# Side-chain swaps in a minibinder against a conserved bacterial protein

A tryptophan on one strand of the target, a conserved bacterial protein, marked one end of an otherwise largely basic binding site. The binder modelled against it was a helical protein of 94 residues.

Target sequence: MTITTYLQELDELISAASEVEQVEVIRRSIWDTGMECIAVYRYKLRMSDGSPLELTERLVEAQGSVSITKYRYHWQDQNGRLIKRWDNAPHHRQIETFPHHVHDGSETNVLSHEHISGLDTLNRVIAQISNEE

Starting binder: MMLFLILLDLGFDTDDEEKRDALDKLADLLEKNMDAFLEAFKDIKADFEKKLGEGMDAEDIYDQFYELLQKMYDKGKITKEEYKEGVKEIRKAR

Predicted starting complex, target first:
């Protein structure tokens, strides 16, 4: 999968899902160095339940393969309180899945979590909102 | 490209919305002037890489961007308005 294909799938999901009411594109930058391609995006979504979801990723494509090297998915309720944040910032070396982790319900409640993509995170949030409606 | 990505990394590490927005505005300015930015970075690259190997905190990183904006302006590669905007966004992000 290429960076372009990955971002197209993400953008198509954002556009098609009724659970995504609004998107603000803060950054969508792609650079080609010849041997690798690098992308960074920052999207602010407003979900149908009024909750904001911010998706941010750095993508690196080399030899026809894409990897997510940094990510931050920040999901809040309609009052701005944290629901979950998935990120791989290397601050929690004690976690079994280091550097991957999730903050669940509060900044200090740090739990183990396997790596997850922005596309998969958005699908999970959509599914959760859909079940509640 | 390395220093530019480090700038974006600062945004990954903070939840301060105003700081995140300032960092992206600075990144937008530099991306619009990427050739001038990369040219100016060549002048400081060796010193930057030495300091990075010794450990740089966020304040050191902001000082590097301030120096680069000055070099880009002094070389006539960005306007006075662009220089002032860049300095303003650094101040907001610090």

All structures were predicted, and each effect came from comparing modelled interfaces, with nothing measured in the laboratory.

That tryptophan, Trp31, was surrounded by the binder's Met1, Phe4 and Glu31. The binder's first helix laid Leu5 against the target's Ile38, Leu8 against Arg27 and Val40, and Phe12 against Thr56, Glu57, Lys70 and Tyr71. Its acidic residues, many on the second helix, paired with the target's arginines and Lys44. Each variant was built from the working design, the best one up to that point, and compared with it.

Variant 1. Let's talk about D21N/D28M/E31K, which was predicted to hurt binding badly. On the binder's second helix, Asp21 had formed salt bridges with the target's Arg42 and Lys44, and Asp28 and Glu31 with Arg27. Glu31 had also hydrogen-bonded to the target's Ser29 and Trp31. No reliable pose emerged. Removing acids and adding a lysine opposite a basic surface probably spoiled the charge match, though no single swap could be blamed.

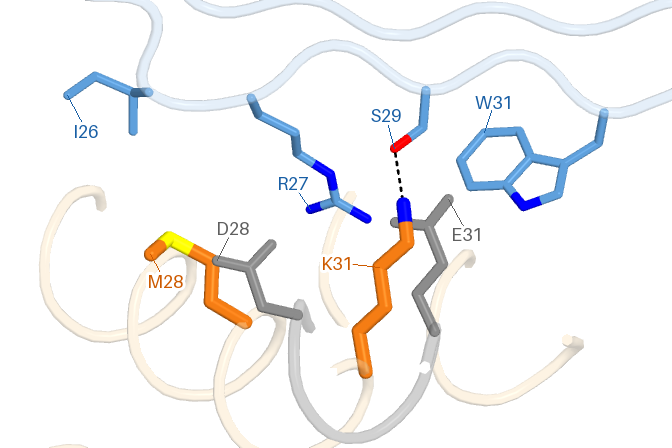
E31K and D28M near the target's Ile26, Arg27, Ser29 and Trp31, with old side chains gray, new ones orange and target residues blue. The close-ups each come from a single predicted structure, whose polar contacts are dashed; the text counts only contacts that most of the models share.

Variant 2. In the presence of F4L/L5F/R20M, predicted binding appeared about the same. On the first helix, Leu4 lost the contact Phe4 had made with the target's Trp31, while Phe5 spread beyond Ile38 onto Ser29, Ile30, Trp31, Ala39 and Val40. On the second, Met20 still lay against the target's Arg42 and Arg72 but gave up Arg20's salt bridge to Glu54 and its hydrogen bonds. The binder's Glu31 also let go of Trp31. Gains and losses may have cancelled, and the swaps were not kept.

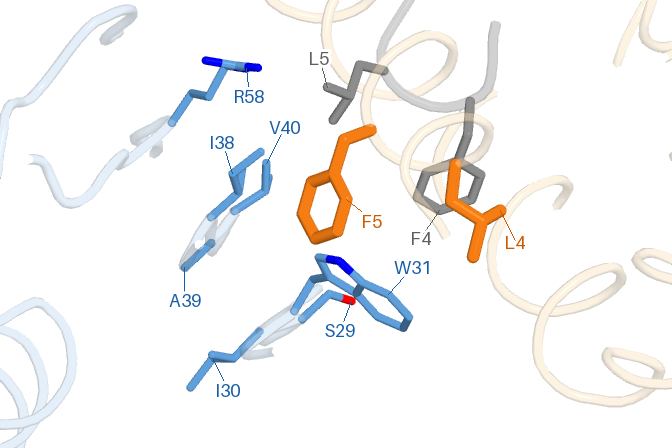
L5F and F4L beside the target's Ser29, Ile30, Trp31, Ile38, Ala39, Val40 and Arg58.

Variant 3. F65A is worth a look, because it hardly moved predicted binding. Position 65, in the binder's fourth helix, made no lasting contact with the target as either phenylalanine or alanine, which probably explained the indifference. The working design stayed as it was.

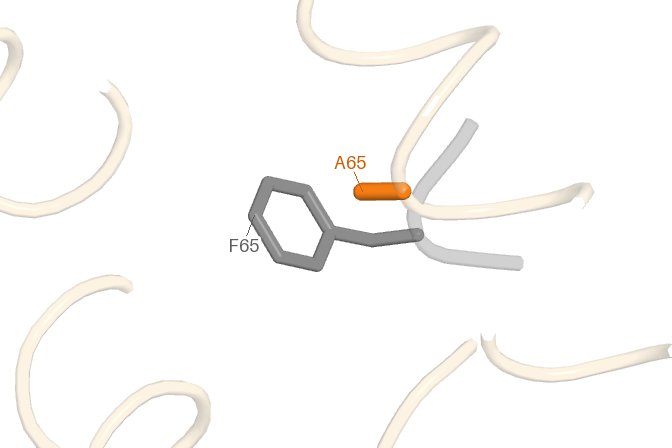
F65A, with no target residue near enough to draw.

Variant 4. Computed for A27N: weaker binding. The binder's Ala27, on the second helix, had only grazed the target's Arg27, whereas asparagine pressed against it. Meanwhile the binder's Asp24 lost its salt bridge to that arginine and its contact with Ile26, and Leu8 left the arginine for Trp31. The larger side chain seemed to disturb an already well-partnered residue, so alanine stayed.

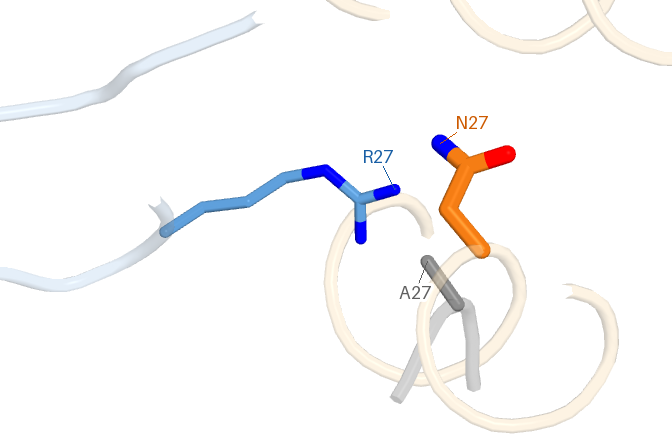
A27N next to the target's Arg27.

Variant 5. In the A46G variant, the binder's modelled hold on the target was essentially unchanged. Neither residue engaged the target from this spot in the third helix. The binder's Phe12 picked up a contact with the target's Arg58, to no evident benefit, and the swap was set aside.

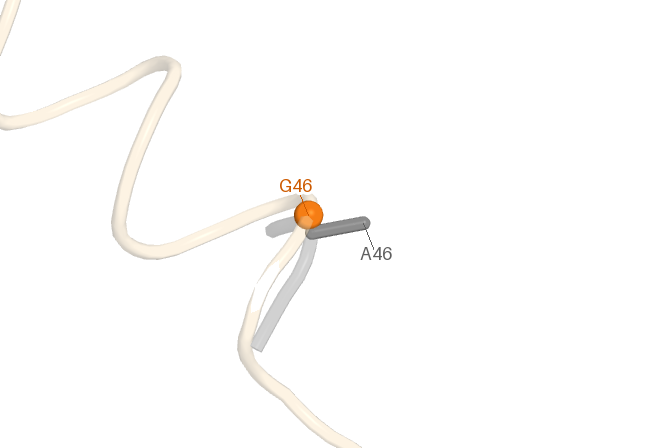
A46G, with no target residue within drawing range.

Variant 6. D13E/D24L/E31S was predicted to hurt binding severely. Asp13, on the binder's first helix, had only skimmed the target's Lys70, Ala89 and His91. Asp24 had been far more involved, forming salt bridges with Arg27 and Arg42, while Glu31 had tied into Arg27, Ser29 and Trp31. The variant had no trustworthy pose and was dropped. As in variant 1, losing acids from the second helix was the likeliest cause, though the swaps were not separated.

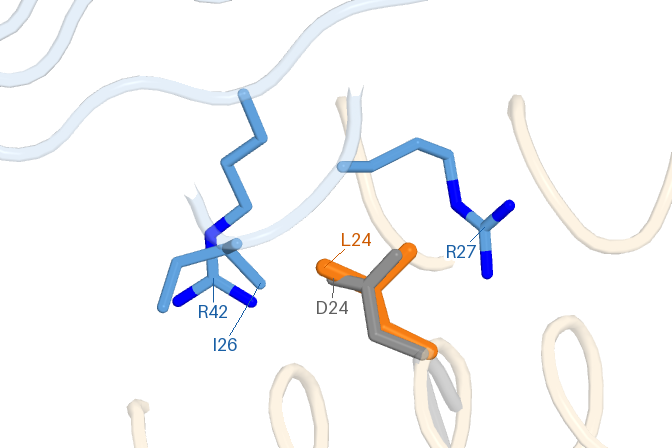
D24L by the target's Ile26, Arg27 and Arg42, with the variant laid onto the earlier design's pose.

Variant 7. With M1F present, predicted binding appeared diminished. Met1, at the binder's N-terminus, had rested on the target's Trp31. Phenylalanine kept that contact and reached Thr33, and the binder's Leu8 also met Trp31. These added contacts did not explain the decline, although a rigid ring might fit less readily than flexible methionine, which was retained.

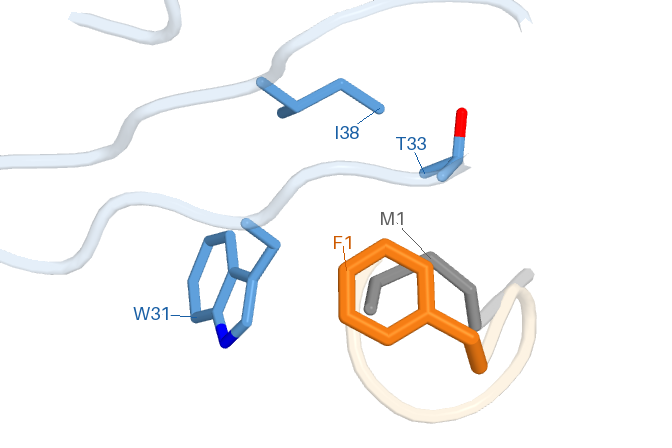
M1F with the target's Trp31, Thr33 and Ile38.

Variant 8. L8Q/D15R/D21E deserves a look, as it impaired predicted binding. Gln8 traded leucine's packing on the target's Arg27 and Val40 for a hydrogen bond to Arg58. In the loop after the binder's first helix, Asp15 had formed salt bridges with the target's Arg72 and Arg85, but Arg15 found no stable partner. Glu21 kept the link to Arg42 and lost Lys44, as Glu17 also lost its salt bridge to that lysine. Any of the swaps could have contributed, and none was kept.

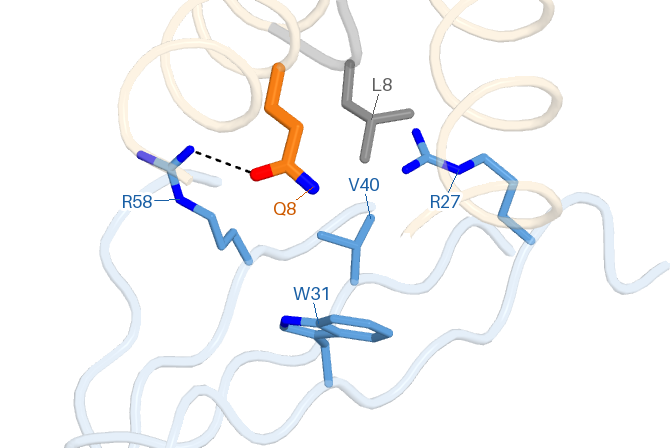
L8Q among the target's Arg27, Trp31, Val40 and Arg58.

Variant 9. The computed result for R20Y was weaker binding. The binder's Arg20 had sat close to the like-charged Arg42 and Arg72 of the target, with a salt bridge to Glu54 and hydrogen bonds to Arg42 and Thr56. Tyrosine kept those neighbours but offered Glu54 only a hydrogen bond, and the binder's Glu17 lost its salt bridge to Arg42. Since uncharged methionine had been tolerated amid the other swaps of variant 2, the ring's shape may have mattered as much as the missing charge. Arginine stayed.

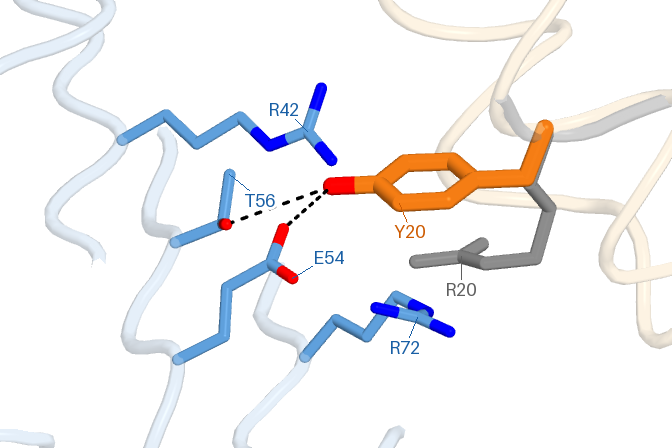
R20Y with the target's Arg42, Glu54, Thr56 and Arg72, the old binder laid onto the new pose.

Variant 10. In the M1Y variant, the binder's predicted hold was far weaker. Like phenylalanine before it, tyrosine lay on the target's Trp31 and extended to Thr33. The contacts could not account for so large a drop, but both aromatic replacements had now done worse than methionine, which again remained.

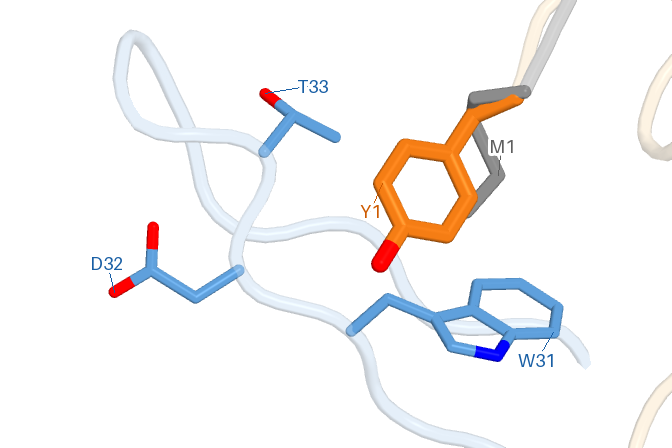
M1Y beside the target's Trp31, Asp32 and Thr33.

Variant 11. Next came M1F/F4L/E31W, which was predicted to hurt binding greatly. All these binder positions had touched the target's Trp31, and the variant could not be placed with confidence. M1F had already been unfavorable alone, Leu4 had lost touch with the tryptophan in variant 2, and E31W removed the acid that paired with the target's Arg27. These costs may have added up, and the swaps were discarded.

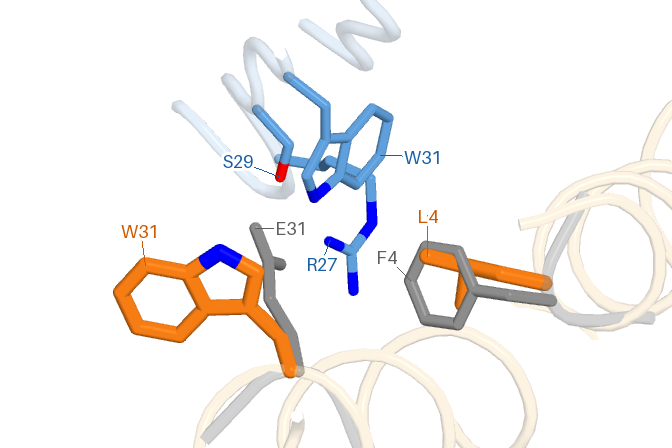
E31W and F4L near the target's Arg27, Ser29 and Trp31, with the variant laid onto the earlier design's pose.

Variant 12. In the presence of T14V, predicted binding appeared enhanced. This binder loop residue only brushed the target's Arg72, before and after a methyl replaced its hydroxyl, so the effect was probably indirect. The binder's Leu5 and Leu8 gained contact with Trp31, and Phe12 with Arg58. Glu17 lost its salt bridge to Arg42 but also moved away from the like-charged Glu54. The first helix may have settled more snugly, although several of these shifts had also appeared in poorer variants. This became the working design.

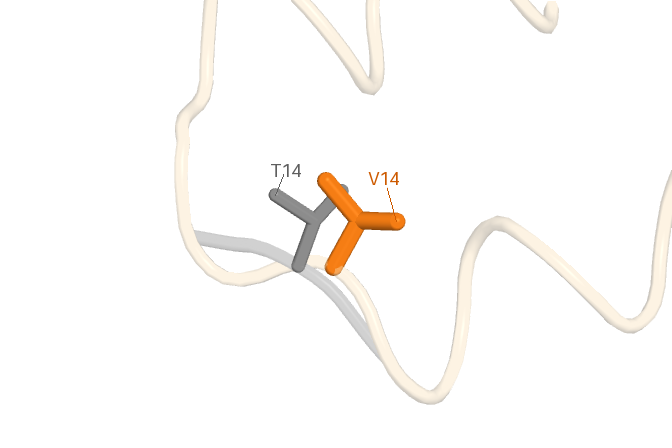
T14V, with no target residue close enough to show.

Variant 13. L5F merits a look, because on its own it left predicted binding about where it was. The binder's Leu5 already covered the target's Trp31 and Ile38, and phenylalanine added only Thr33. Either hydrophobic side chain seemed adequate here, and leucine was kept.

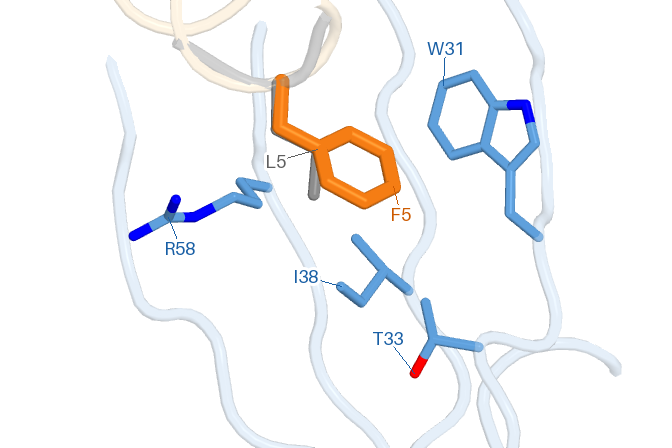
L5F with the target's Trp31, Thr33, Ile38 and Arg58.

Variant 14. Computed for G11L: essentially unaltered binding. Glycine and leucine alike, late in the binder's first helix, made only glancing contact with the target's Arg72. There was apparently room for a side chain but little to gain from it alone, so the working design stood.

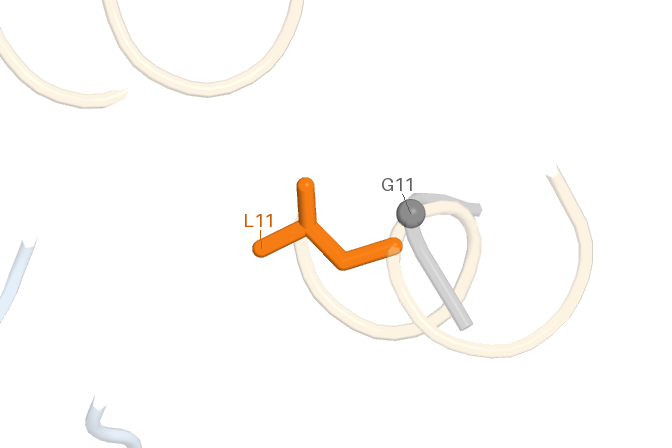
G11L, with no target residue near enough to include.

Variant 15. In the G11L/D13E/F65A variant, the binder's predicted hold was stronger. Asp13 had only grazed the target's Ala89 and His91, whereas the longer Glu13 hydrogen-bonded to His91. Leu11 lightly touched Val40, Arg42, Thr56 and Arg72, Ala65 remained clear of the target, and the binder's Glu31 gained packing on Trp31. G11L and F65A had each been neutral alone, which made the new hydrogen bond a plausible explanation, but D13E was never tested singly and the swaps may have cooperated. All were carried into the working design.

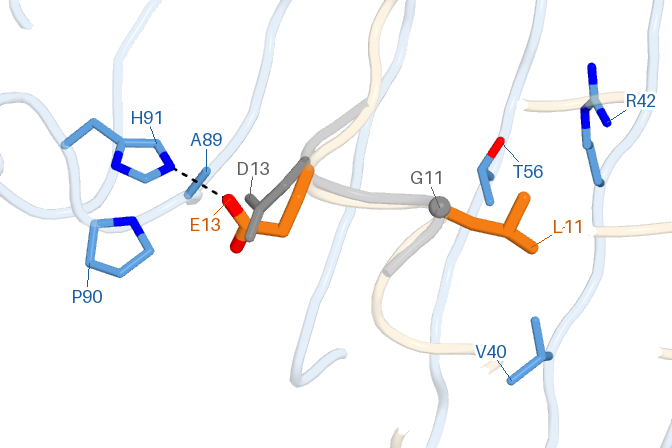
D13E and G11L with the target's Val40, Arg42, Thr56, Ala89, Pro90 and His91.

Variant 16. Let's talk about L5F/E17Q/E39D, which was predicted to hurt binding sharply. The binder's Leu5 had lain on the target's Trp31 and Ile38, Glu17 had paired with Lys44, and Glu39, in the third helix, had made no persistent contact. No dependable pose was found. Because L5F had been harmless in variant 13, suspicion fell mainly on neutralizing Glu17, though E39D or the combination could not be excluded. The swaps were not kept.

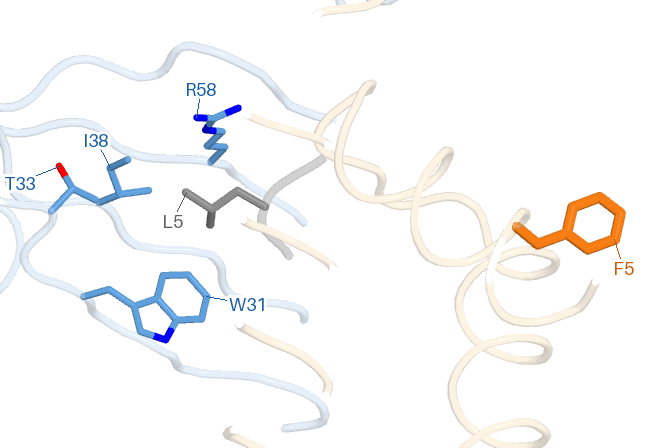
L5F near the target's Trp31, Thr33, Ile38 and Arg58, with the variant laid onto the earlier design's pose.

The best design overall was variant 15, carrying G11L/D13E/T14V/F65A. Its interface was modelled with confidence, and its predicted binding was far better than that of the starting binder.

Final binder: MMLFLILLDLLFEVDDEEKRDALDKLADLLEKNMDAFLEAFKDIKADFEKKLGEGMDAEDIYDQAYELLQKMYDKGKITKEEYKEGVKEIRKAR

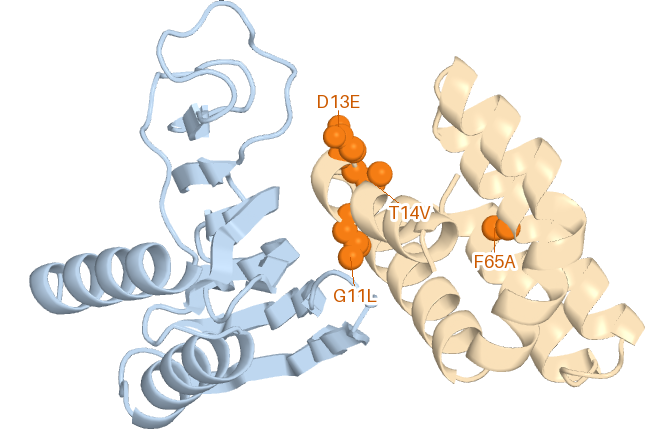
The whole final complex, with the target pale blue, the binder pale orange and the side chains that differ from the start as orange spheres.

The predictions favored a binder that met this target with a hydrophobic first helix and an acidic second one. Met1, Phe4, Leu5 and Leu8 covered the target's Trp31 and the nearby Ile38 and Val40, with phenylalanine also acceptable at position 5, while Phe12 lay across Thr56, Arg58 and Tyr71. Among the binder's acids, Asp9 paired with the target's Arg58 and Lys70, Asp15 with Arg72 and Arg85, Glu17 and Asp21 with Lys44, Asp21 and Asp24 with Arg42, and Asp24, Asp28 and Glu31 with Arg27. Arg20 answered the target's Glu54. Valine was preferred at binder position 14, and glutamate at 13 reached the target's His91 as part of a favorable combination.

The predictions argued against aromatic rings at binder position 1, tyrosine at 20 and asparagine in place of the small Ala27. Above all, they disfavored giving up the acids that faced the target's arginines and lysines: every variant that did so fared worse, although always with other swaps alongside.